# Point mutations in a minibinder against HmuS

The target is HmuS, a bacterial hemin-degrading protein. Its binding site consists of strands and adjoining loops, where aromatic and aliphatic side chains lie among polar and charged ones.

Target sequence: MSAAESLRQRWEQTKQANPRMRALQIARTLGVSEAELVASACDGKQTVRLNTDWSVLFSKLERLGEVMALTRNEAAVHEKTGVYRNVSFKGFAGLVLDEEIDLRVFHQRWGFAFALPVENARGTLLSLQFFDKEGHAVHKIYLKDADRARQFNDLVEEFRHPDQSPFIEITRHLEKDTTRPAEHIDKDALLRTWSALRDTHDFFPMLRDFEIGRTDALKLAEGSFSWKVKRETTQEMLLLASGRQIPIMVFVGNSGMIQIHSGPVQKIKVMENWVNIMDPRFNLHLREDLIAETWIVEKPTDDGPVTSLELFDAEGAQIVTFFGARKPGKPELASWTDLTSELKKQMTA

Starting binder, a helical design of 94 residues: MDEKEENAVFAAKNLEFMGDDRDDNDDDEIKILILHMEVFLEDLEKIDNEELKEDGKKLKKYLKEKGYEDIDKVYKLLKKEIDKLEDFLKKKSR

Predicted structure:
Amino acid sequence: MSAAESLRQRWEQTKQANPRMRALQIARTLGVSEAELVASACDGKQTVRLNTDWSVLFSKLERLGEVMALTRNEAAVHEKTGVYRNVSFKGFAGLVLDEEIDLRVFHQRWGFAFALPVENARGTLLSLQFFDKEGHAVHKIYLKDADRARQFNDLVEEFRHPDQSPFIEITRHLEKDTTRPAEHIDKDALLRTWSALRDTHDFFPMLRDFEIGRTDALKLAEGSFSWKVKRETTQEMLLLASGRQIPIMVFVGNSGMIQIHSGPVQKIKVMENWVNIMDPRFNLHLREDLIAETWIVEKPTDDGPVTSLELFDAEGAQIVTFFGARKPGKPELASWTDLTSELKKQMTA
Amino acid sequence: MDEKEENAVFAAKNLEFMGDDRDDNDDDEIKILILHMEVFLEDLEKIDNEELKEDGKKLKKYLKEKGYEDIDKVYKLLKKEIDKLEDFLKKKSR
């Protein structure tokens, strides 16, 4: 019995014993990645492994018409409905720049992709699912237009992987950027470099050059360029932005993708442990109880300062980042600046 | 379709996406499904069709009172309302 056949049997046994358990939870119970679990069902027919021509595949997704694009991490699920338009890849990053589907693709970390059906009461929901080299899901695409099933199948056939066996080999350790203890970082040098930023795209290179983690940098800049605020600040911000009709940007990322919503948000639904956006073409489901730190952050640019609300989990990983809606080369909206200034005053931790 | 009708159609699609593939043993998923139901019924109430408006009001009340306990029954009722919405929009578009 191959390792993949044994895994599939253990999945089926676990599913039978726990019929409502989700695939991700089953994978955790069995000590395998989600990609390995999906691969175990790969037969080249129902579940089809796709090749690694990521940029070419993405350039052809427009053929699917309207889809639901899903990007998640441990604490947030970001769902957008739209069309994959204006796809471009340069160097280590790709862009999808549609009015609704706005993606930053970091395909160096991607390892696997599958086309698979998801059965539901109304029939078959066709999906493309993408995984990093460690086997974690980075992006999922669900066909919304049933009339595009032929285009979906044609795309799957074009990008079919030569190996349709149920086995994949994940990488257990991906090398991370190194960071130094915060006490070894020259705070004055960091703050001078931060104060001299001209573009928000220079922020990550600054962190890398100082070899400092993002949350450590925020702690060093507290009172100057960063302000720690209460966990509940996100729900308050969303309610106020909705009520004042302040358009925002909402970023959710993982190891291989950042998905972005730009525009107003209207239907904010708060419940115990969850903050939700329930708009027609944009849903966000955020585990508020998994937010360990919340920061208001200011970054200088040639077009004036840019302010973000940044959320981090207990491990220091970014969960969600919020900005006011902004076009390149334009200053931040005064309404967003006013809102974040109010939140800084009212919500300081 | 006008904006109100588009909102209702998207709310219906979002509801079916979540509701058809849900984990009934996950309390948070049931609560999020109820949020999708609320959004759909709120949008249904805005449609310029008296039957759909009245159905929306009645089902919102039922959802608030019994939605959690009767989730399968409420979901089936809402799927029938989705069919009515689709029929209304189909006839209007001719």

All structures and changes in binding described here are computed, and none has been checked by experiment. Each round makes one mutation in the parent, the best design up to that point.

## Round 1: M to L at position 37

Binder M37, in helix 2, has no lasting contact with the target. The model says that leucine here weakens the interface, so M37 stays.

L37 makes no lasting contact either, but the binder shifts, losing contacts with target N120, R20 and R22 and bringing its D21 near the like-charged target E34. The contacts do not explain why it moves.

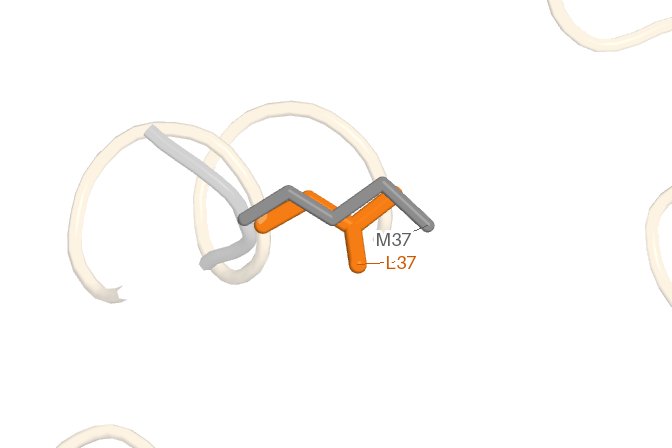
M to L at binder position 37, with the old side chain gray and the new one orange; target residues, blue in close-ups, are too distant to appear. Throughout, dashed lines are the polar contacts of just the one model drawn; the text follows the consensus of the predictions, so the two can differ.

## Round 2: D to L at position 21

Binder D21, at the end of helix 1, makes a backbone hydrogen bond to target R22. With leucine, predicted binding goes up sharply, and this variant becomes the parent.

L21 rests against target L125 and Y142, which probably suit a hydrocarbon better than a carboxylate. The binder also repositions: its N14 and F17 reach target K144 and its G19 backbone bonds to target N120, while its E16 leaves target R122 and its F10 leaves target T81.

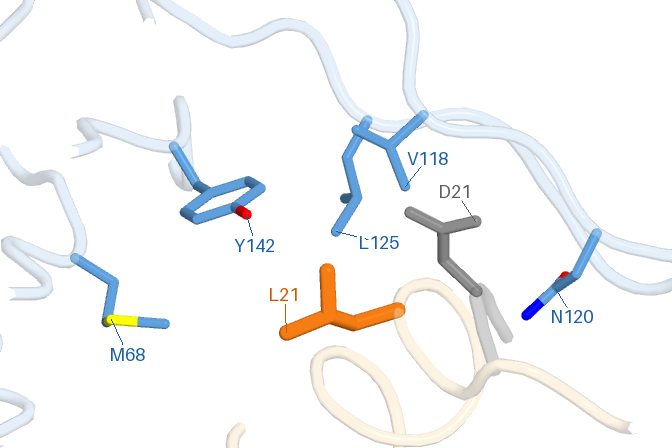
D to L at binder position 21, with the old binder overlaid on the new pose, beside target M68, V118, N120, L125 and Y142.

## Round 3: H to N at position 36

Binder H36, in helix 2, lies against target M278. The asparagine variant's computed binding is far weaker than the parent's, and H36 is kept.

N36 still touches M278, but the pose changes, and binder G19 and D20 lose backbone hydrogen bonds around target N120. The histidine ring may seat the helix in a way that the smaller amide cannot.

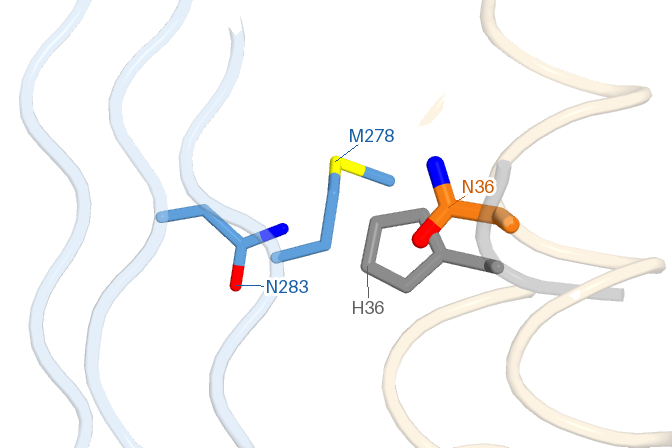
H to N at binder position 36, with target M278 and N283.

## Round 4: L to V at position 21

Binder L21 contacts target L125 and Y142. With valine in its place, the modelled interface is plausibly less stable, so the parent stands.

V21 touches the same two residues. Being shorter, it probably fills the space less well, and its branching near the backbone is less favorable in a helix.

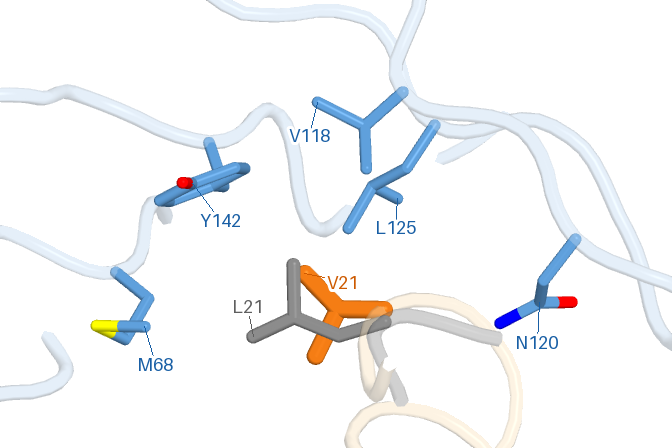
L to V at binder position 21, among target M68, V118, N120, L125 and Y142.

## Round 5: I to F at position 32

In the parent, I32 of helix 2 sits against target H285. According to the model, phenylalanine strengthens the interface, and F32 is carried forward alongside L21.

F32 touches target W274 as well as H285, suggesting that a broad ring fits these aromatic neighbors better. Elsewhere, binder I34 meets target M271, and binder R22 gains a salt bridge to target E79 and a backbone hydrogen bond to target R122.

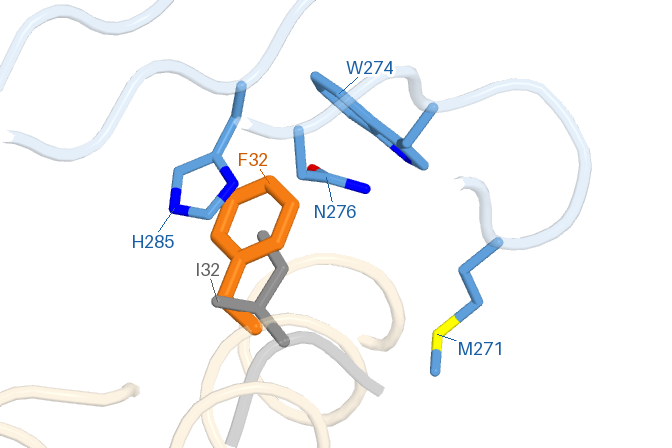
I to F at binder position 32, with target M271, W274, N276 and H285.

## Round 6: D to E at position 72

Binder D72, in helix 4, forms a salt bridge with target R122. On mutation to glutamate, predicted binding stays about level, and D72 remains.

E72 keeps the bridge and also lies against the arginine. Either acid apparently supplies the charge pairing, with no evident benefit from extra length.

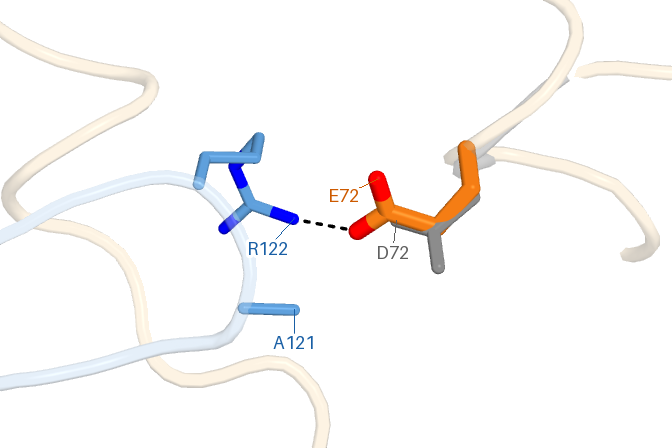
D to E at binder position 72, near target A121 and R122.

## Round 7: L to D at position 21

This mutation returns binder L21, which touches target L125 and Y142, to the starting aspartate. The variant is expected to bind far more weakly than the parent, which keeps its leucine.

D21 contacts L125 but not Y142, and binder G19 loses its backbone bonds to target N120 and R122. The cost of placing a charge on a largely nonpolar patch would explain why aspartate is more damaging than valine.

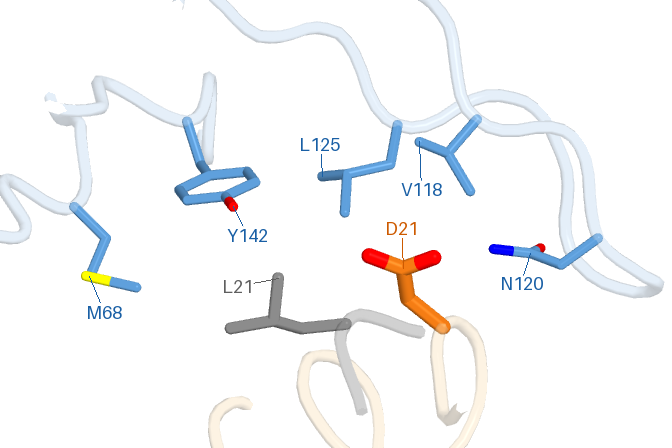
L to D at binder position 21, with target M68, V118, N120, L125 and Y142.

## Round 8: N to V at position 14

Binder N14, in helix 1, hydrogen bonds to target K144 and the backbone of target P280. After the change to valine, the computed interface is plausibly much less stable, and N14 is retained.

V14 touches P280, but its side chain can form neither bond. The salt bridge from binder R22 to target E79 also disappears. This spot seems to need a polar group such as an amide, which both donates and accepts hydrogen bonds.

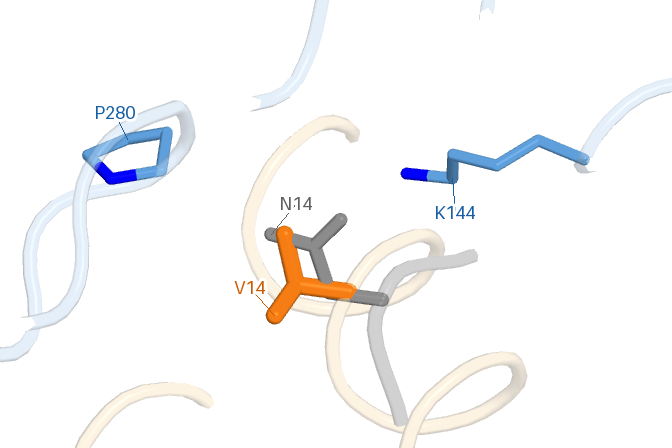
N to V at binder position 14, beside target K144 and P280.

## Round 9: F to Y at position 17

Binder F17, in helix 1, nestles among target M68, L125, Y142 and K144. The model indicates that tyrosine weakens the interface, so the mutation is dropped.

Y17 keeps L125 and K144 but loses M68 and Y142, and binder N14 no longer bonds to target K144. The added hydroxyl may be too bulky or too polar for the ring to settle as before.

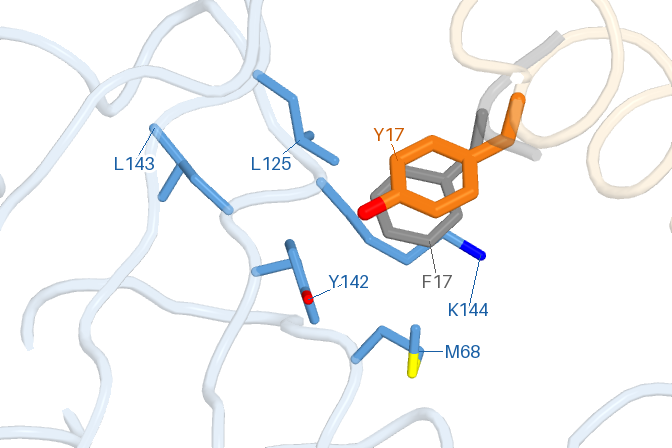
F to Y at binder position 17, with target M68, L125, Y142, L143 and K144.

## Round 10: R to Y at position 22

Binder R22, in the loop after helix 1, pairs with target E79 and makes backbone hydrogen bonds to target N120 and R122. With tyrosine, predicted binding stays roughly where it is, and the parent is unchanged.

Y22 loses the salt bridge but preserves the backbone bonds, which suggests that the main chain matters more here than the charge.

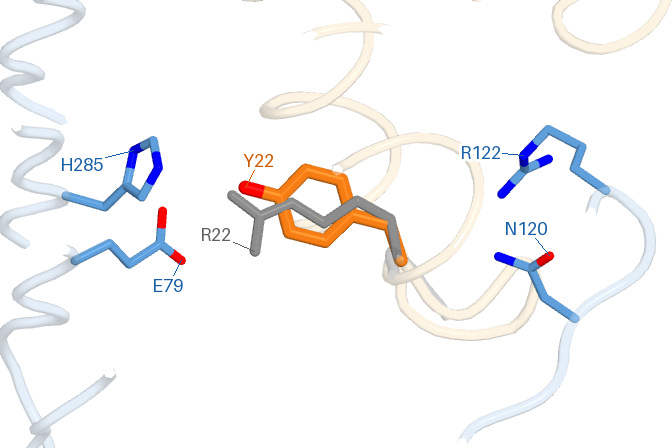
R to Y at binder position 22, near target E79, N120, R122 and H285.

## Round 11: D to E at position 20

Binder D20, in helix 1, touches target L125 and has a backbone hydrogen bond to target N120. The glutamate variant's modelled binding is on par with the parent's, so D20 stays.

E20 keeps both interactions and also reaches target G123. That addition appears to be worth little.

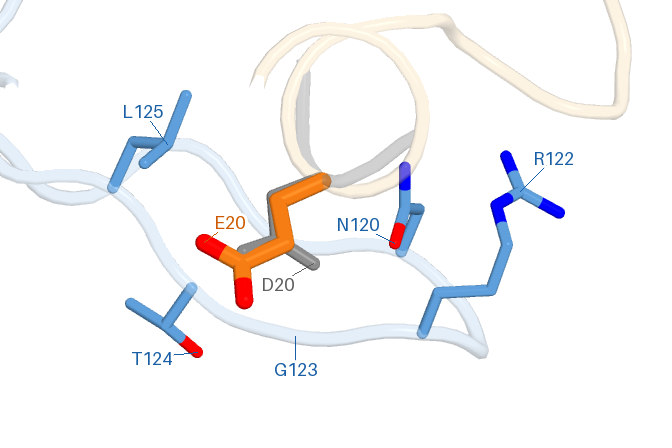
D to E at binder position 20, with target N120, R122, G123, T124 and L125.

## Round 12: M to A at position 18

Binder M18, in helix 1, only grazes target M68, E79 and N283. With alanine, the predicted interface is plausibly as stable as before, and the mutation is not adopted.

A18 has no persistent target contact, while binder N25 and D27 pick up target P19 and R20, respectively. The methionine probably contributes little, although these gains could mask a small loss.

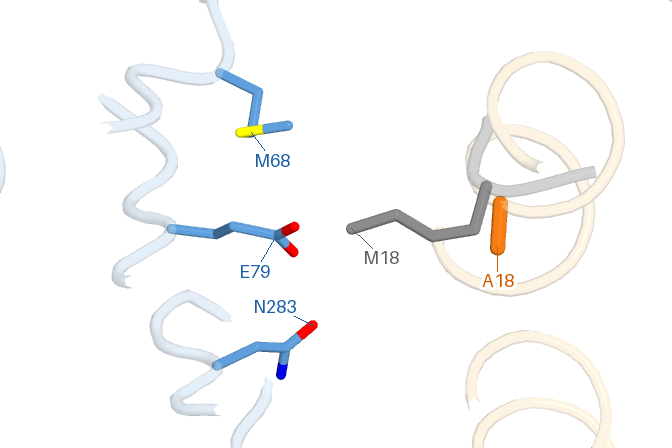
M to A at binder position 18, beside target M68, E79 and N283.

## Round 13: K to Y at position 31

Binder K31, in helix 2, lies along target M271 and E272, forming a salt bridge with the latter. The model says that tyrosine leaves the interface about as strong, and K31 is kept.

Y31 touches both residues without the bridge. The charge pair may be dispensable, or the ring's packing may make up for it.

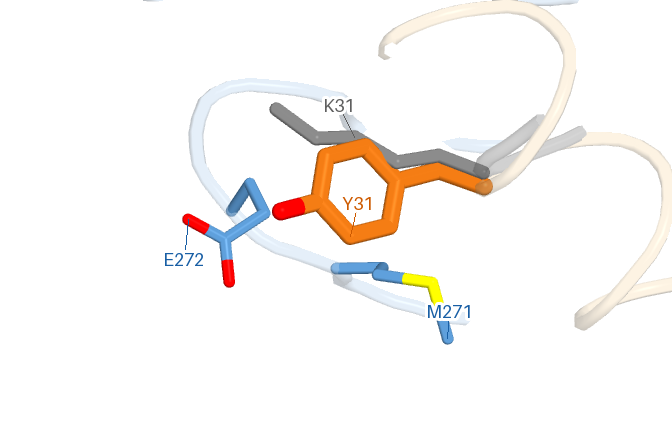
K to Y at binder position 31, with target M271 and E272.

## The best design and what HmuS favors

The best design differs from the start by D to L at position 21 and I to F at position 32. Its interface is modelled with confidence, and its predicted binding is far stronger than that of the start.

Final sequence: MDEKEENAVFAAKNLEFMGDLRDDNDDDEIKFLILHMEVFLEDLEKIDNEELKEDGKKLKKYLKEKGYEDIDKVYKLLKKEIDKLEDFLKKKSR

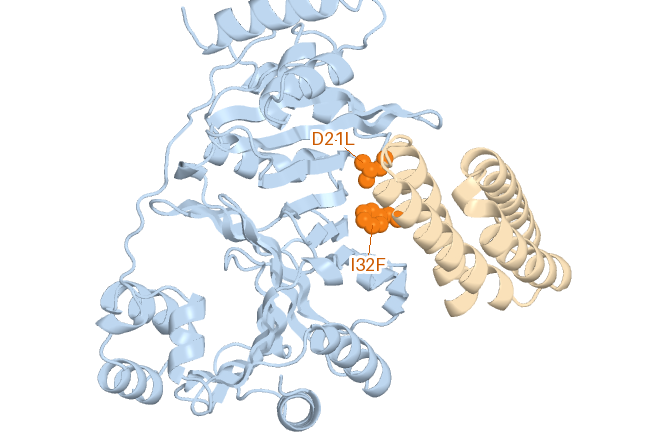
The final complex, with HmuS pale blue, the binder pale orange and the side chains that differ from the start as orange spheres.

In binder helix 1, the predictions favor leucine at 21 and phenylalanine at 17 against target L125 and Y142, with asparagine at 14 bonding to target K144 and P280. In helix 2, they favor phenylalanine at 32 beside target W274 and H285, histidine at 36 on target M278, and methionine over leucine at 37. Binder E38, E42 and D43 pair with target K267 or K269, though no round tests them.

Binder positions 18, 20, 22, 31 and 72 each tolerate the one substitution tried, without predicted gain. The predictions argue against a charged or shorter side chain at 21, a ring hydroxyl at 17, a nonpolar replacement at 14 and a small amide at 36.